A surface made of exposed aliphatic side chains and open stretches of backbone poses a double problem: a binder must cover the nonpolar groups while replacing the hydrogen bonds that the backbone would otherwise make with water. The site considered here, on a DUF2922 domain-containing protein from Staphylococcus auricularis, was of this kind, and the binder was an antibody Fv. All structures were computed, and each reported shift in binding is a structure prediction model's assessment of the interface, not a measurement.

The target sequence was: MNQTLELIFTDHTNKQIKLSLPNIITVPSETVVRDNMKALLDLDILRPTSGIPSRIHSAQLISKTTQTIFTYQPAHA

The starting design was: VH: QVQLVQSGAEVKKPGSSVKVSCKASGGTFGKHLISWVRQAPGQGLEWMGGIVPKIDLPNYAQKFQGRVTITADESTSTAYMELSSLRSEDTAVYYCARGEGLQSPLDFWGQGTLVTVSS VL: DIQMTQSPSSLSASVGDRVTITCRASQSISSYLNWYQQKPGKAPKLLIYAASKLQSGVPSRFSGSGSGTDFTLTISSLQPEDFATYYCQQYDEFPYTFGQGTKVEIK

Modelled complex:
Amino acid sequence: MNQTLELIFTDHTNKQIKLSLPNIITVPSETVVRDNMKALLDLDILRPTSGIPSRIHSAQLISKTTQTIFTYQPAHA
Amino acid sequence: QVQLVQSGAEVKKPGSSVKVSCKASGGTFGKHLISWVRQAPGQGLEWMGGIVPKIDLPNYAQKFQGRVTITADESTSTAYMELSSLRSEDTAVYYCARGEGLQSPLDFWGQGTLVTVSS
Amino acid sequence: DIQMTQSPSSLSASVGDRVTITCRASQSISSYLNWYQQKPGKAPKLLIYAASKLQSGVPSRFSGSGSGTDFTLTISSLQPEDFATYYCQQYDEFPYTFGQGTKVEIK
Repeated sequence: MNQTLELIFTDHTNKQIKLSLPNIITVPSETVVRDNMKALLDLDILRPTSGIPSRIHSAQLISKTTQTIFTYQPAHA
Repeated sequence: QVQLVQSGAEVKKPGSSVKVSCKASGGTFGKHLISWVRQAPGQGLEWMGGIVPKIDLPNYAQKFQGRVTITADESTSTAYMELSSLRSEDTAVYYCARGEGLQSPLDFWGQGTLVTVSS
Repeated sequence: DIQMTQSPSSLSASVGDRVTITCRASQSISSYLNWYQQKPGKAPKLLIYAASKLQSGVPSRFSGSGSGTDFTLTISSLQPEDFATYYCQQYDEFPYTFGQGTKVEIK
């Protein structure tokens, strides 16, 4: 199962800026995520097109699953 | 002037592992993205993964997830790429390359390391 | 993953010709597109970044254009030292991906 860690920052106008890290196997602790997000800001190495990130906002782990409930069966097509 | 110097060529048997080093000089090390890119003979370039040494979250392309480990040692300004469970299809030149940060071009490249996997 | 498709796969041209190579992304990558030159036995060399910005030390005959999904590398007057393979690469999101390459032969 592929999981994506989304790191969300805000710029000085509170616009959200997202950095996605795909292919996460082990979920990092909140402390590790916060420390790395702070380091990313302090090192000034994020260059998104949508703004200049200045504050940590949130982080989320995203996974997708699909369960088919039913599929159309064309009887008279 | 930034230079990336890689370890020498290796000949490996299938099923073994290889660890390639990439020593940086002439600039800062810890805040830059170090990527590993490979090129099979006569083929194109393939990004394997990368690390920012000061950030403890390396990222890997899905094709290599589970077989590749990318690490860095700030005290020696050296990045490493280890590829396990080698197959003949892993025969390639392996490059390290540096970008200023995330979403930055790879502006400095190592000389490449030929890894040959044969029985 | 973002697929990068280069065209053509190879070409032959004479010194002085204008050469155009195209690159198409499977989704918008804004202007996060690099062009690299690679000569046989050598590491790739960055030519163009951010779709259109010339890397320091690269001759002005090289230029890049485009945004979104369609990008072009142009060599305005091909020189003998431009014999090489050229790659586009997106760096908008991980995993970074390359085009398959365009081999330029000088005849």

Residues are numbered sequentially along each chain, not by an antibody convention. At the outset, CDR-H2 lay against the target helix bearing N36, A39, L40 and L43 and reached across to target L21 and P22. In CDR-H3, heavy-chain L102 packed against target L19 and L46 and formed a backbone hydrogen bond with target I45. Light-chain F94 covered target L21 and P22, while light-chain Y32 met the target loop at R47 and T49. Each variant was built on, and compared with, the best design so far, termed the incumbent.

Heavy-chain G101F made predicted binding stronger. The glycine in CDR-H3 had only grazed target I45, whereas the phenylalanine packed against both I45 and R47. Heavy-chain L102 also gained packing on target I45 and heavy-chain Q103 a hydrogen bond to the target R47 backbone, although heavy-chain Q62 lost its bond to target N2. The ring probably covered nonpolar surface that glycine had left open. This variant became the incumbent.

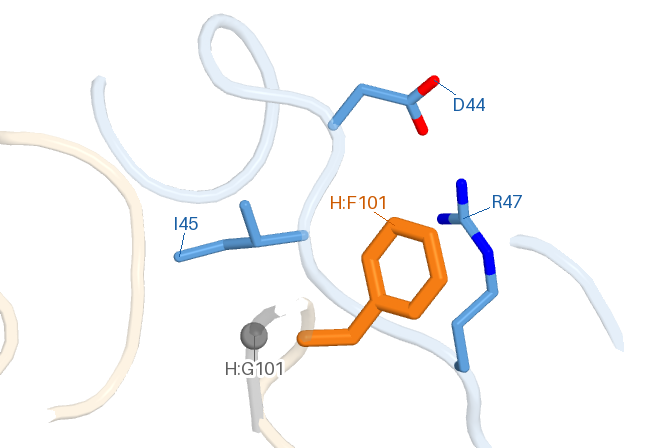
Heavy-chain G101F beside target D44, I45 and R47, with the old side chain in gray, the new one in orange and target residues in blue. Here and below, any dashes link polar atoms that lie close in one sampled model; only those that persist from model to model count as bonds in the text.

With light-chain Y32Q and P95N together, computed binding went down. The tyrosine had hydrogen-bonded to the backbone of target R47 and T49 and packed on P48 and T49; glutamine kept only the T49 packing. The asparagine pressed closer to target P22 than proline had, but light-chain F94 lost its contact there. Either change could have been responsible, and neither was kept.

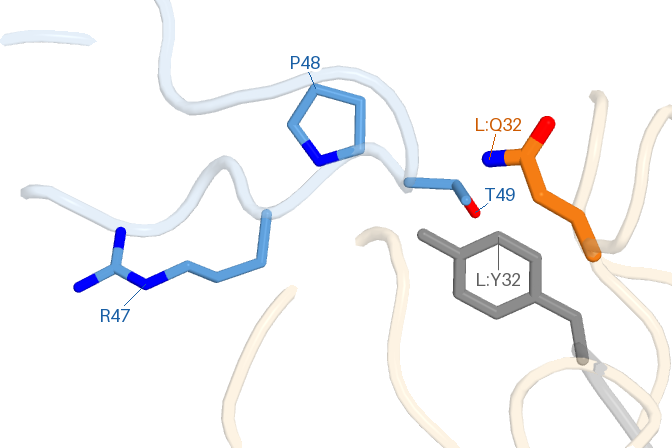
Light-chain Y32Q with target R47, P48 and T49.

Heavy-chain F101E combined with light-chain F94Y was far less likely to bind, by the model. No reliable pose emerged, so the new contacts could not be read. A charge had replaced the ring lying on target I45 and R47, and a hydroxyl had been added to the ring on target L21 and P22. Both brought polarity to nonpolar contacts, but their effects could not be separated.

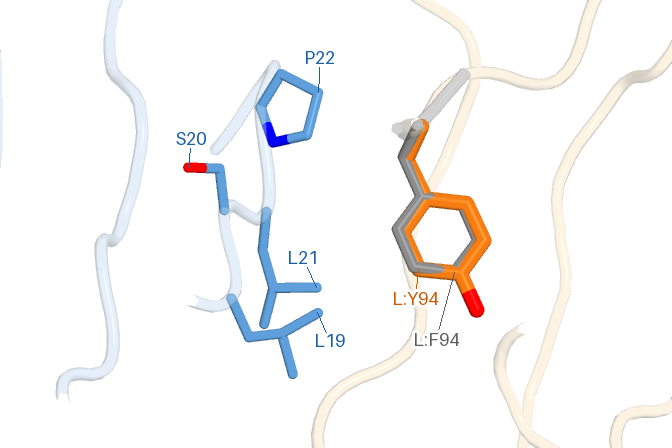
Light-chain F94Y with target L19, S20, L21 and P22.

Light-chain Y32S and F94L left predicted binding about the same. Serine gave up the tyrosine's hydrogen bonds and scarcely reached target T49, while leucine retained target P22 but not L21. Heavy-chain L102 exchanged packing on target I45 for L46. The contacts did not explain why these losses were tolerated, and the incumbent stayed.

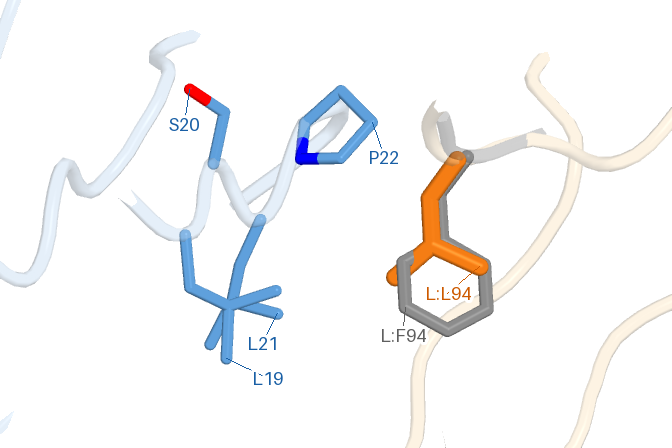
Light-chain F94L, from the variant also carrying Y32S, with target L19, S20, L21 and P22.

For heavy-chain K54Y with L57F, computed binding fell sharply, and the complex could not be placed with confidence. The lysine had rested on target L43, and the leucine on target L21 and N36. Two aromatic rings may have been too bulky for this part of CDR-H2, though one alone might have done the damage.

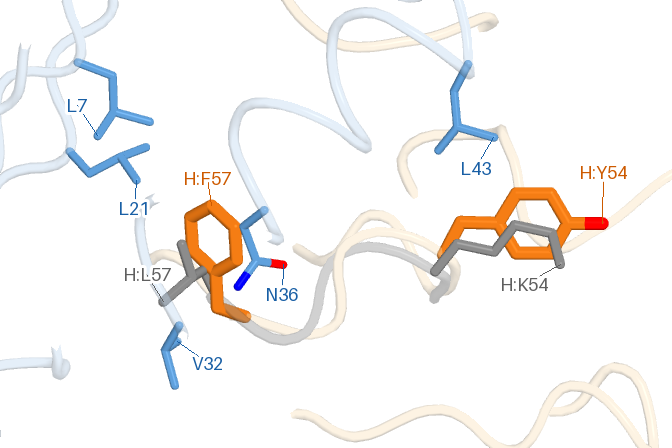
Heavy-chain L57F and K54Y, laid onto the earlier design's pose, with target L7, L21, V32, N36 and L43.

Light-chain F94L by itself was expected to hurt binding badly. Leucine again held target P22 without reaching L21, and heavy-chain Q103 lost both its hydrogen bond and its packing at target R47. Since the same change had been tolerated alongside light-chain Y32S, its cost apparently depended on the rest of the light chain and could not be put down to the missing L21 contact alone.

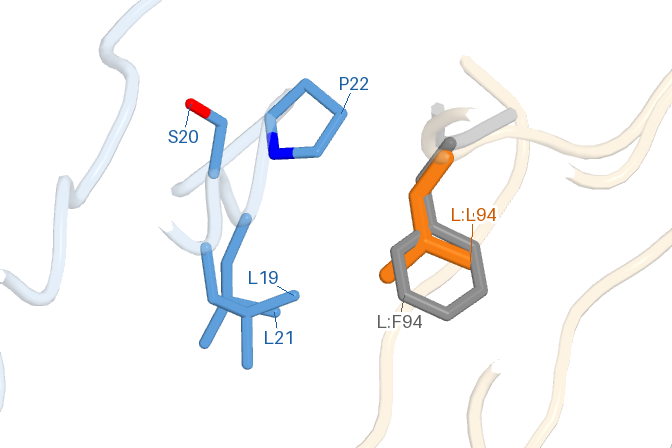
Light-chain F94L with target L19, S20, L21 and P22.

Heavy-chain V52I weakened predicted binding. Like valine, isoleucine packed on target I45, and heavy-chain K31 now did so too. However, heavy-chain L102 lost its packing on that residue, and heavy-chain Q103 lost its hold on target R47. The extra carbon seems to have disturbed the fit of CDR-H3 against the target loop.

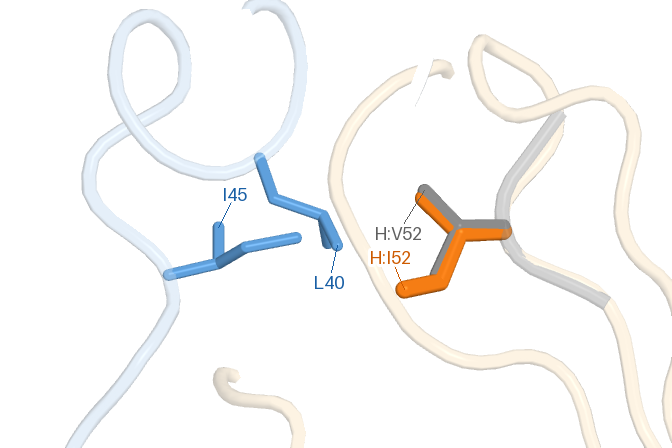
Heavy-chain V52I with target L40 and I45.

Computed binding went up with heavy-chain D56T. Aspartate had hydrogen-bonded to target N36 only through its backbone; threonine kept that bond and added one from its side chain. A hydroxyl can either donate to or accept from an asparagine amide, and it is cheaper to strip of water than a carboxylate, which plausibly explained the gain. The change was carried forward with heavy-chain G101F as the new incumbent.

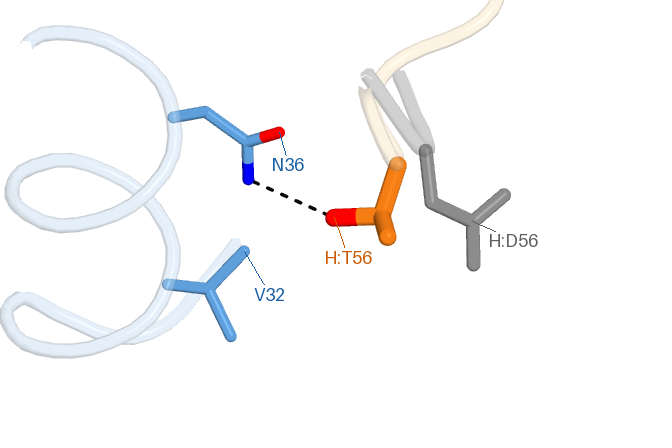
Heavy-chain D56T with target V32 and N36.

Light-chain P95D made the design less likely to bind, by the model. Aspartate packed on target P22, which proline had only brushed. Light-chain E93 gained packing on target S20 and P22, and light-chain F94 a backbone bond to S20. In exchange, heavy-chain L57 left target L21, heavy-chain Y60 lost its bond to target N23, and heavy-chain L102 lost its packing on target I45. The light chain appeared to have gained at the heavy chain's expense.

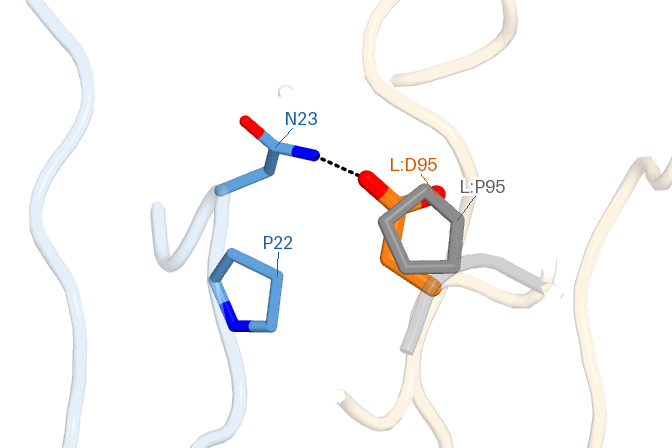
Light-chain P95D with target P22 and N23.

Heavy-chain F101Y had no appreciable effect on computed binding. Tyrosine lay on target I45 and R47 just as phenylalanine did, suggesting that the ring made the useful contact and the hydroxyl was merely accommodated. Phenylalanine was retained.

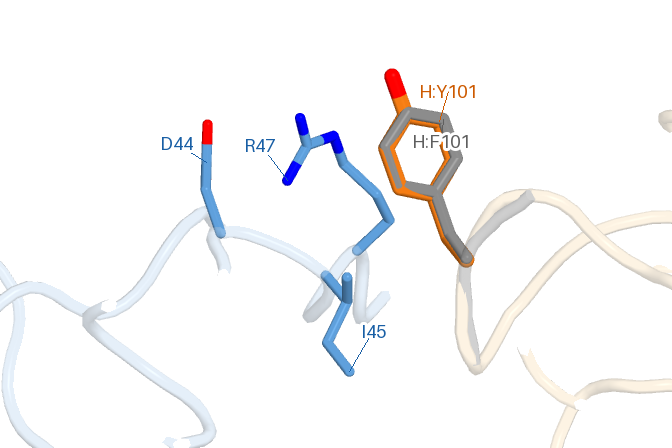
Heavy-chain F101Y with target D44, I45 and R47.

Predicted binding was much weaker after heavy-chain V52L. Leucine still touched target I45, and light-chain Y32 gained a hydrogen bond to target T49, but heavy-chain I55, L57 and L102 lost their packing on target L43, L21 and I45, respectively. As with isoleucine, a larger side chain here probably displaced its neighbours.

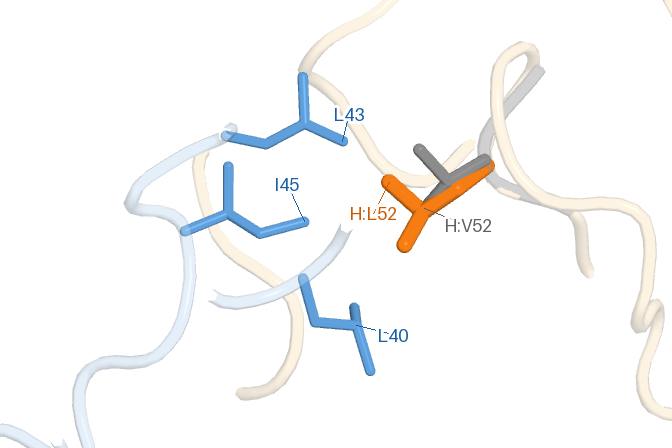
Heavy-chain V52L with target L40, L43 and I45.

Light-chain P95V sent computed binding steeply down. Valine packed against target P22, but heavy-chain N59 lost its hydrogen bond to that residue's backbone, and heavy-chain L102 and Q103 lost packing on target I45 and P48. Every replacement for this proline had approached P22 more closely without benefit, so its value probably lay in shaping CDR-L3.

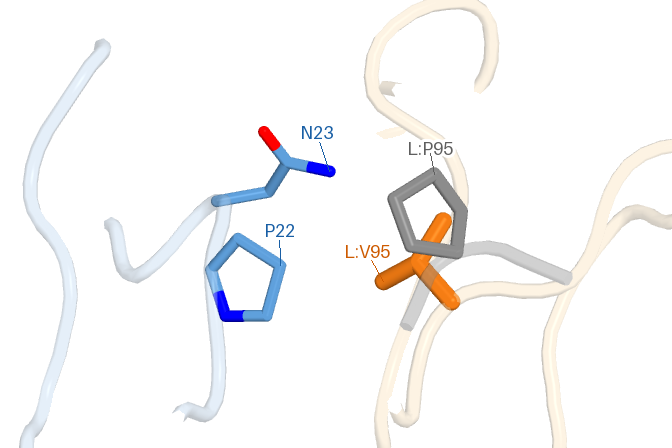
Light-chain P95V with target P22 and N23.

With light-chain F94S, the design was far less likely to bind, by the model. Serine kept target P22 but not L21, and heavy-chain L102 and Q103 again lost packing on target I45 and P48. With light-chain Y32 in place, the large ring at position 94 may have been needed to keep CDR-H3 seated.

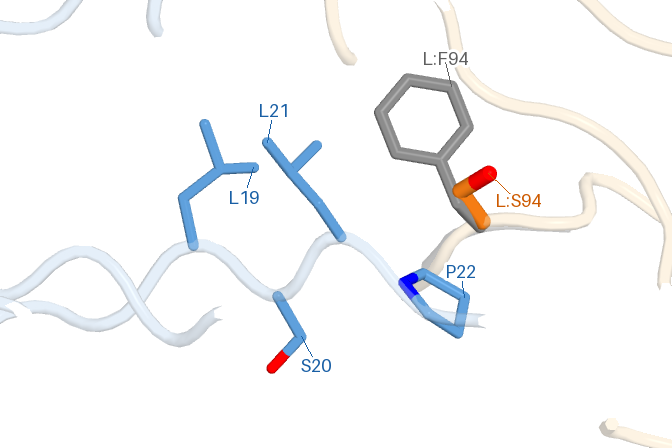
Light-chain F94S with target L19, S20, L21 and P22.

Heavy-chain V52F was expected to hurt severely. Valine had fitted against target I45, but with phenylalanine the model found no convincing arrangement of the complex. Together with the isoleucine and leucine results, this pointed to a space with little room for anything larger than valine.

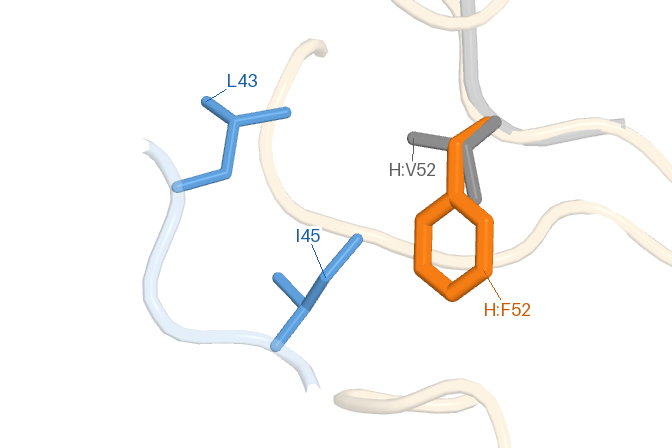
Heavy-chain V52F with target L43 and I45.

Heavy-chain N59V together with light-chain Y96L gave stronger predicted binding. Valine traded the asparagine's hydrogen bond to the target P22 backbone for packing on that proline, whose ring suits a nonpolar partner, and heavy-chain Q65 gained packing on target N23. Neither tyrosine nor leucine at light-chain 96 touched the target consistently, so any effect there was presumably indirect. The gain could be credited only to the pair, and both changes entered the incumbent.

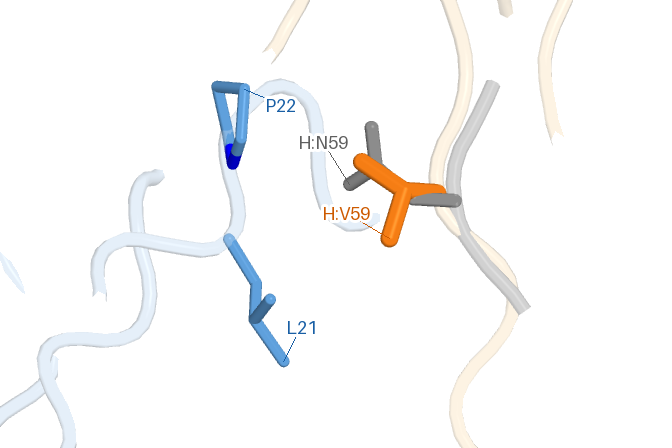
Heavy-chain N59V with target L21 and P22.

Computed binding dropped greatly with heavy-chain L102D and light-chain Y32F. The leucine had packed among target L19, L40, I45 and L46 and bonded to the I45 backbone; aspartate instead packed on target R47 and bonded to its backbone. Heavy-chain F101 left R47 for target L19, L40 and L46, as though filling the vacancy. At light-chain 32, phenylalanine lost the hydrogen bonds to target R47 and P48 and packed only on T49. Heavy-chain K31 also lost target L43, and light-chain F94 lost target L21. A charge in the hydrophobic cluster was a likely cause, but was not tested alone.

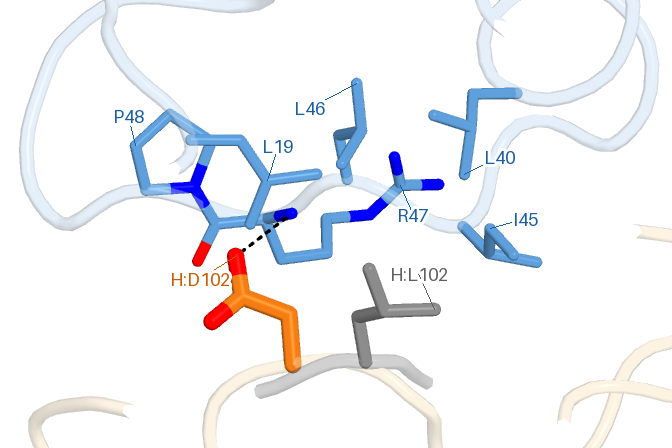
Heavy-chain L102D with target L19, L40, I45, L46, R47 and P48.

Heavy-chain L57S made predicted binding much weaker and left the pose uncertain. Leucine had spanned target L21, P28 and N36, and a small polar side chain presumably could not fill this largely nonpolar space.

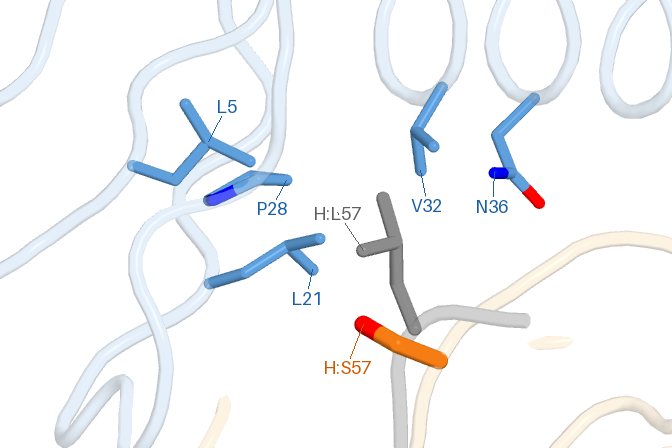
Heavy-chain L57S, laid onto the earlier design's pose, with target L5, L21, P28, V32 and N36.

Heavy-chain I55P with L102N was far less likely to bind, by the model, which again produced no dependable pose. The isoleucine had covered target N36, A39, L40 and L43, and the leucine had occupied the cluster around target L46. Proline restricts the backbone and asparagine is a poor partner for aliphatic groups, so either could have been at fault.

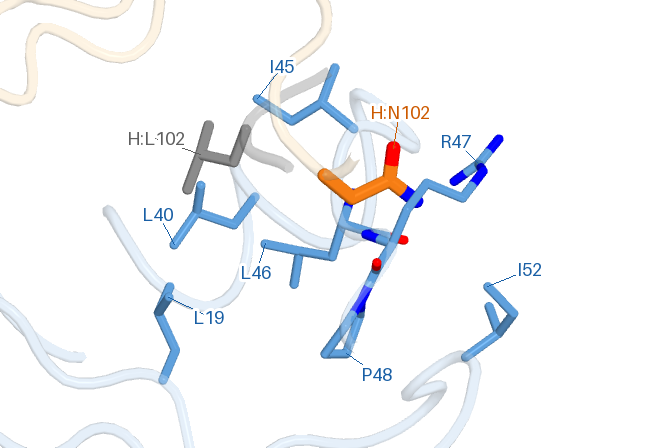
Heavy-chain L102N, laid onto the earlier design's pose, with target L19, L40, I45, L46, R47, P48 and I52.

The best design overall carried heavy-chain D56T, N59V and G101F and light-chain Y96L. Its interface was modelled with confidence, and its predicted binding was far stronger than that of the starting design.

Its sequence was: VH: QVQLVQSGAEVKKPGSSVKVSCKASGGTFGKHLISWVRQAPGQGLEWMGGIVPKITLPVYAQKFQGRVTITADESTSTAYMELSSLRSEDTAVYYCARGEFLQSPLDFWGQGTLVTVSS VL: DIQMTQSPSSLSASVGDRVTITCRASQSISSYLNWYQQKPGKAPKLLIYAASKLQSGVPSRFSGSGSGTDFTLTISSLQPEDFATYYCQQYDEFPLTFGQGTKVEIK

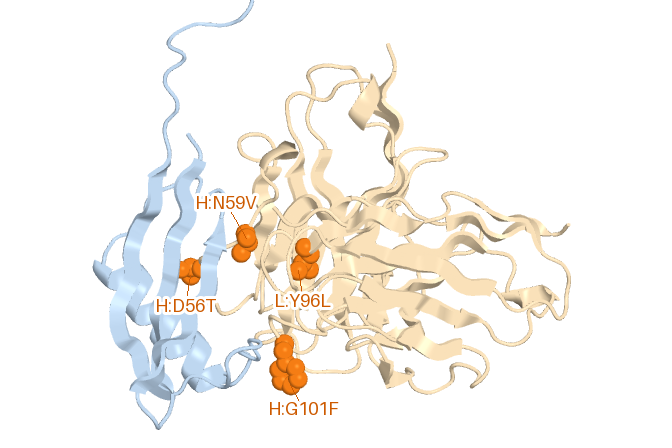
The whole final complex, with the target in pale blue, the binder in pale orange and side chains that differ from the start as orange spheres.

Taken together, the predictions favored a closely fitted hydrophobic core. It comprised an aromatic ring at heavy-chain 101 over target I45 and R47, leucine at heavy-chain 57 against target L21 and P28, and a residue no larger than valine at heavy-chain 52. The best design also kept heavy-chain I55 on the target helix and L102 among target L19, L40, I45 and L46, though these were altered only in pairs. Around the core, the model preferred threonine at heavy-chain 56 to hydrogen-bond with target N36, and valine at heavy-chain 59 on target P22 in combination with light-chain L96. Light-chain F94 and P95 were best retained, while the need for light-chain Y32 remained unsettled. The predictions argued against added bulk at heavy-chain 52, small or polar replacements for the core side chains, and new local contacts that came at the cost of the grip of CDR-H3 on target I45 through P48.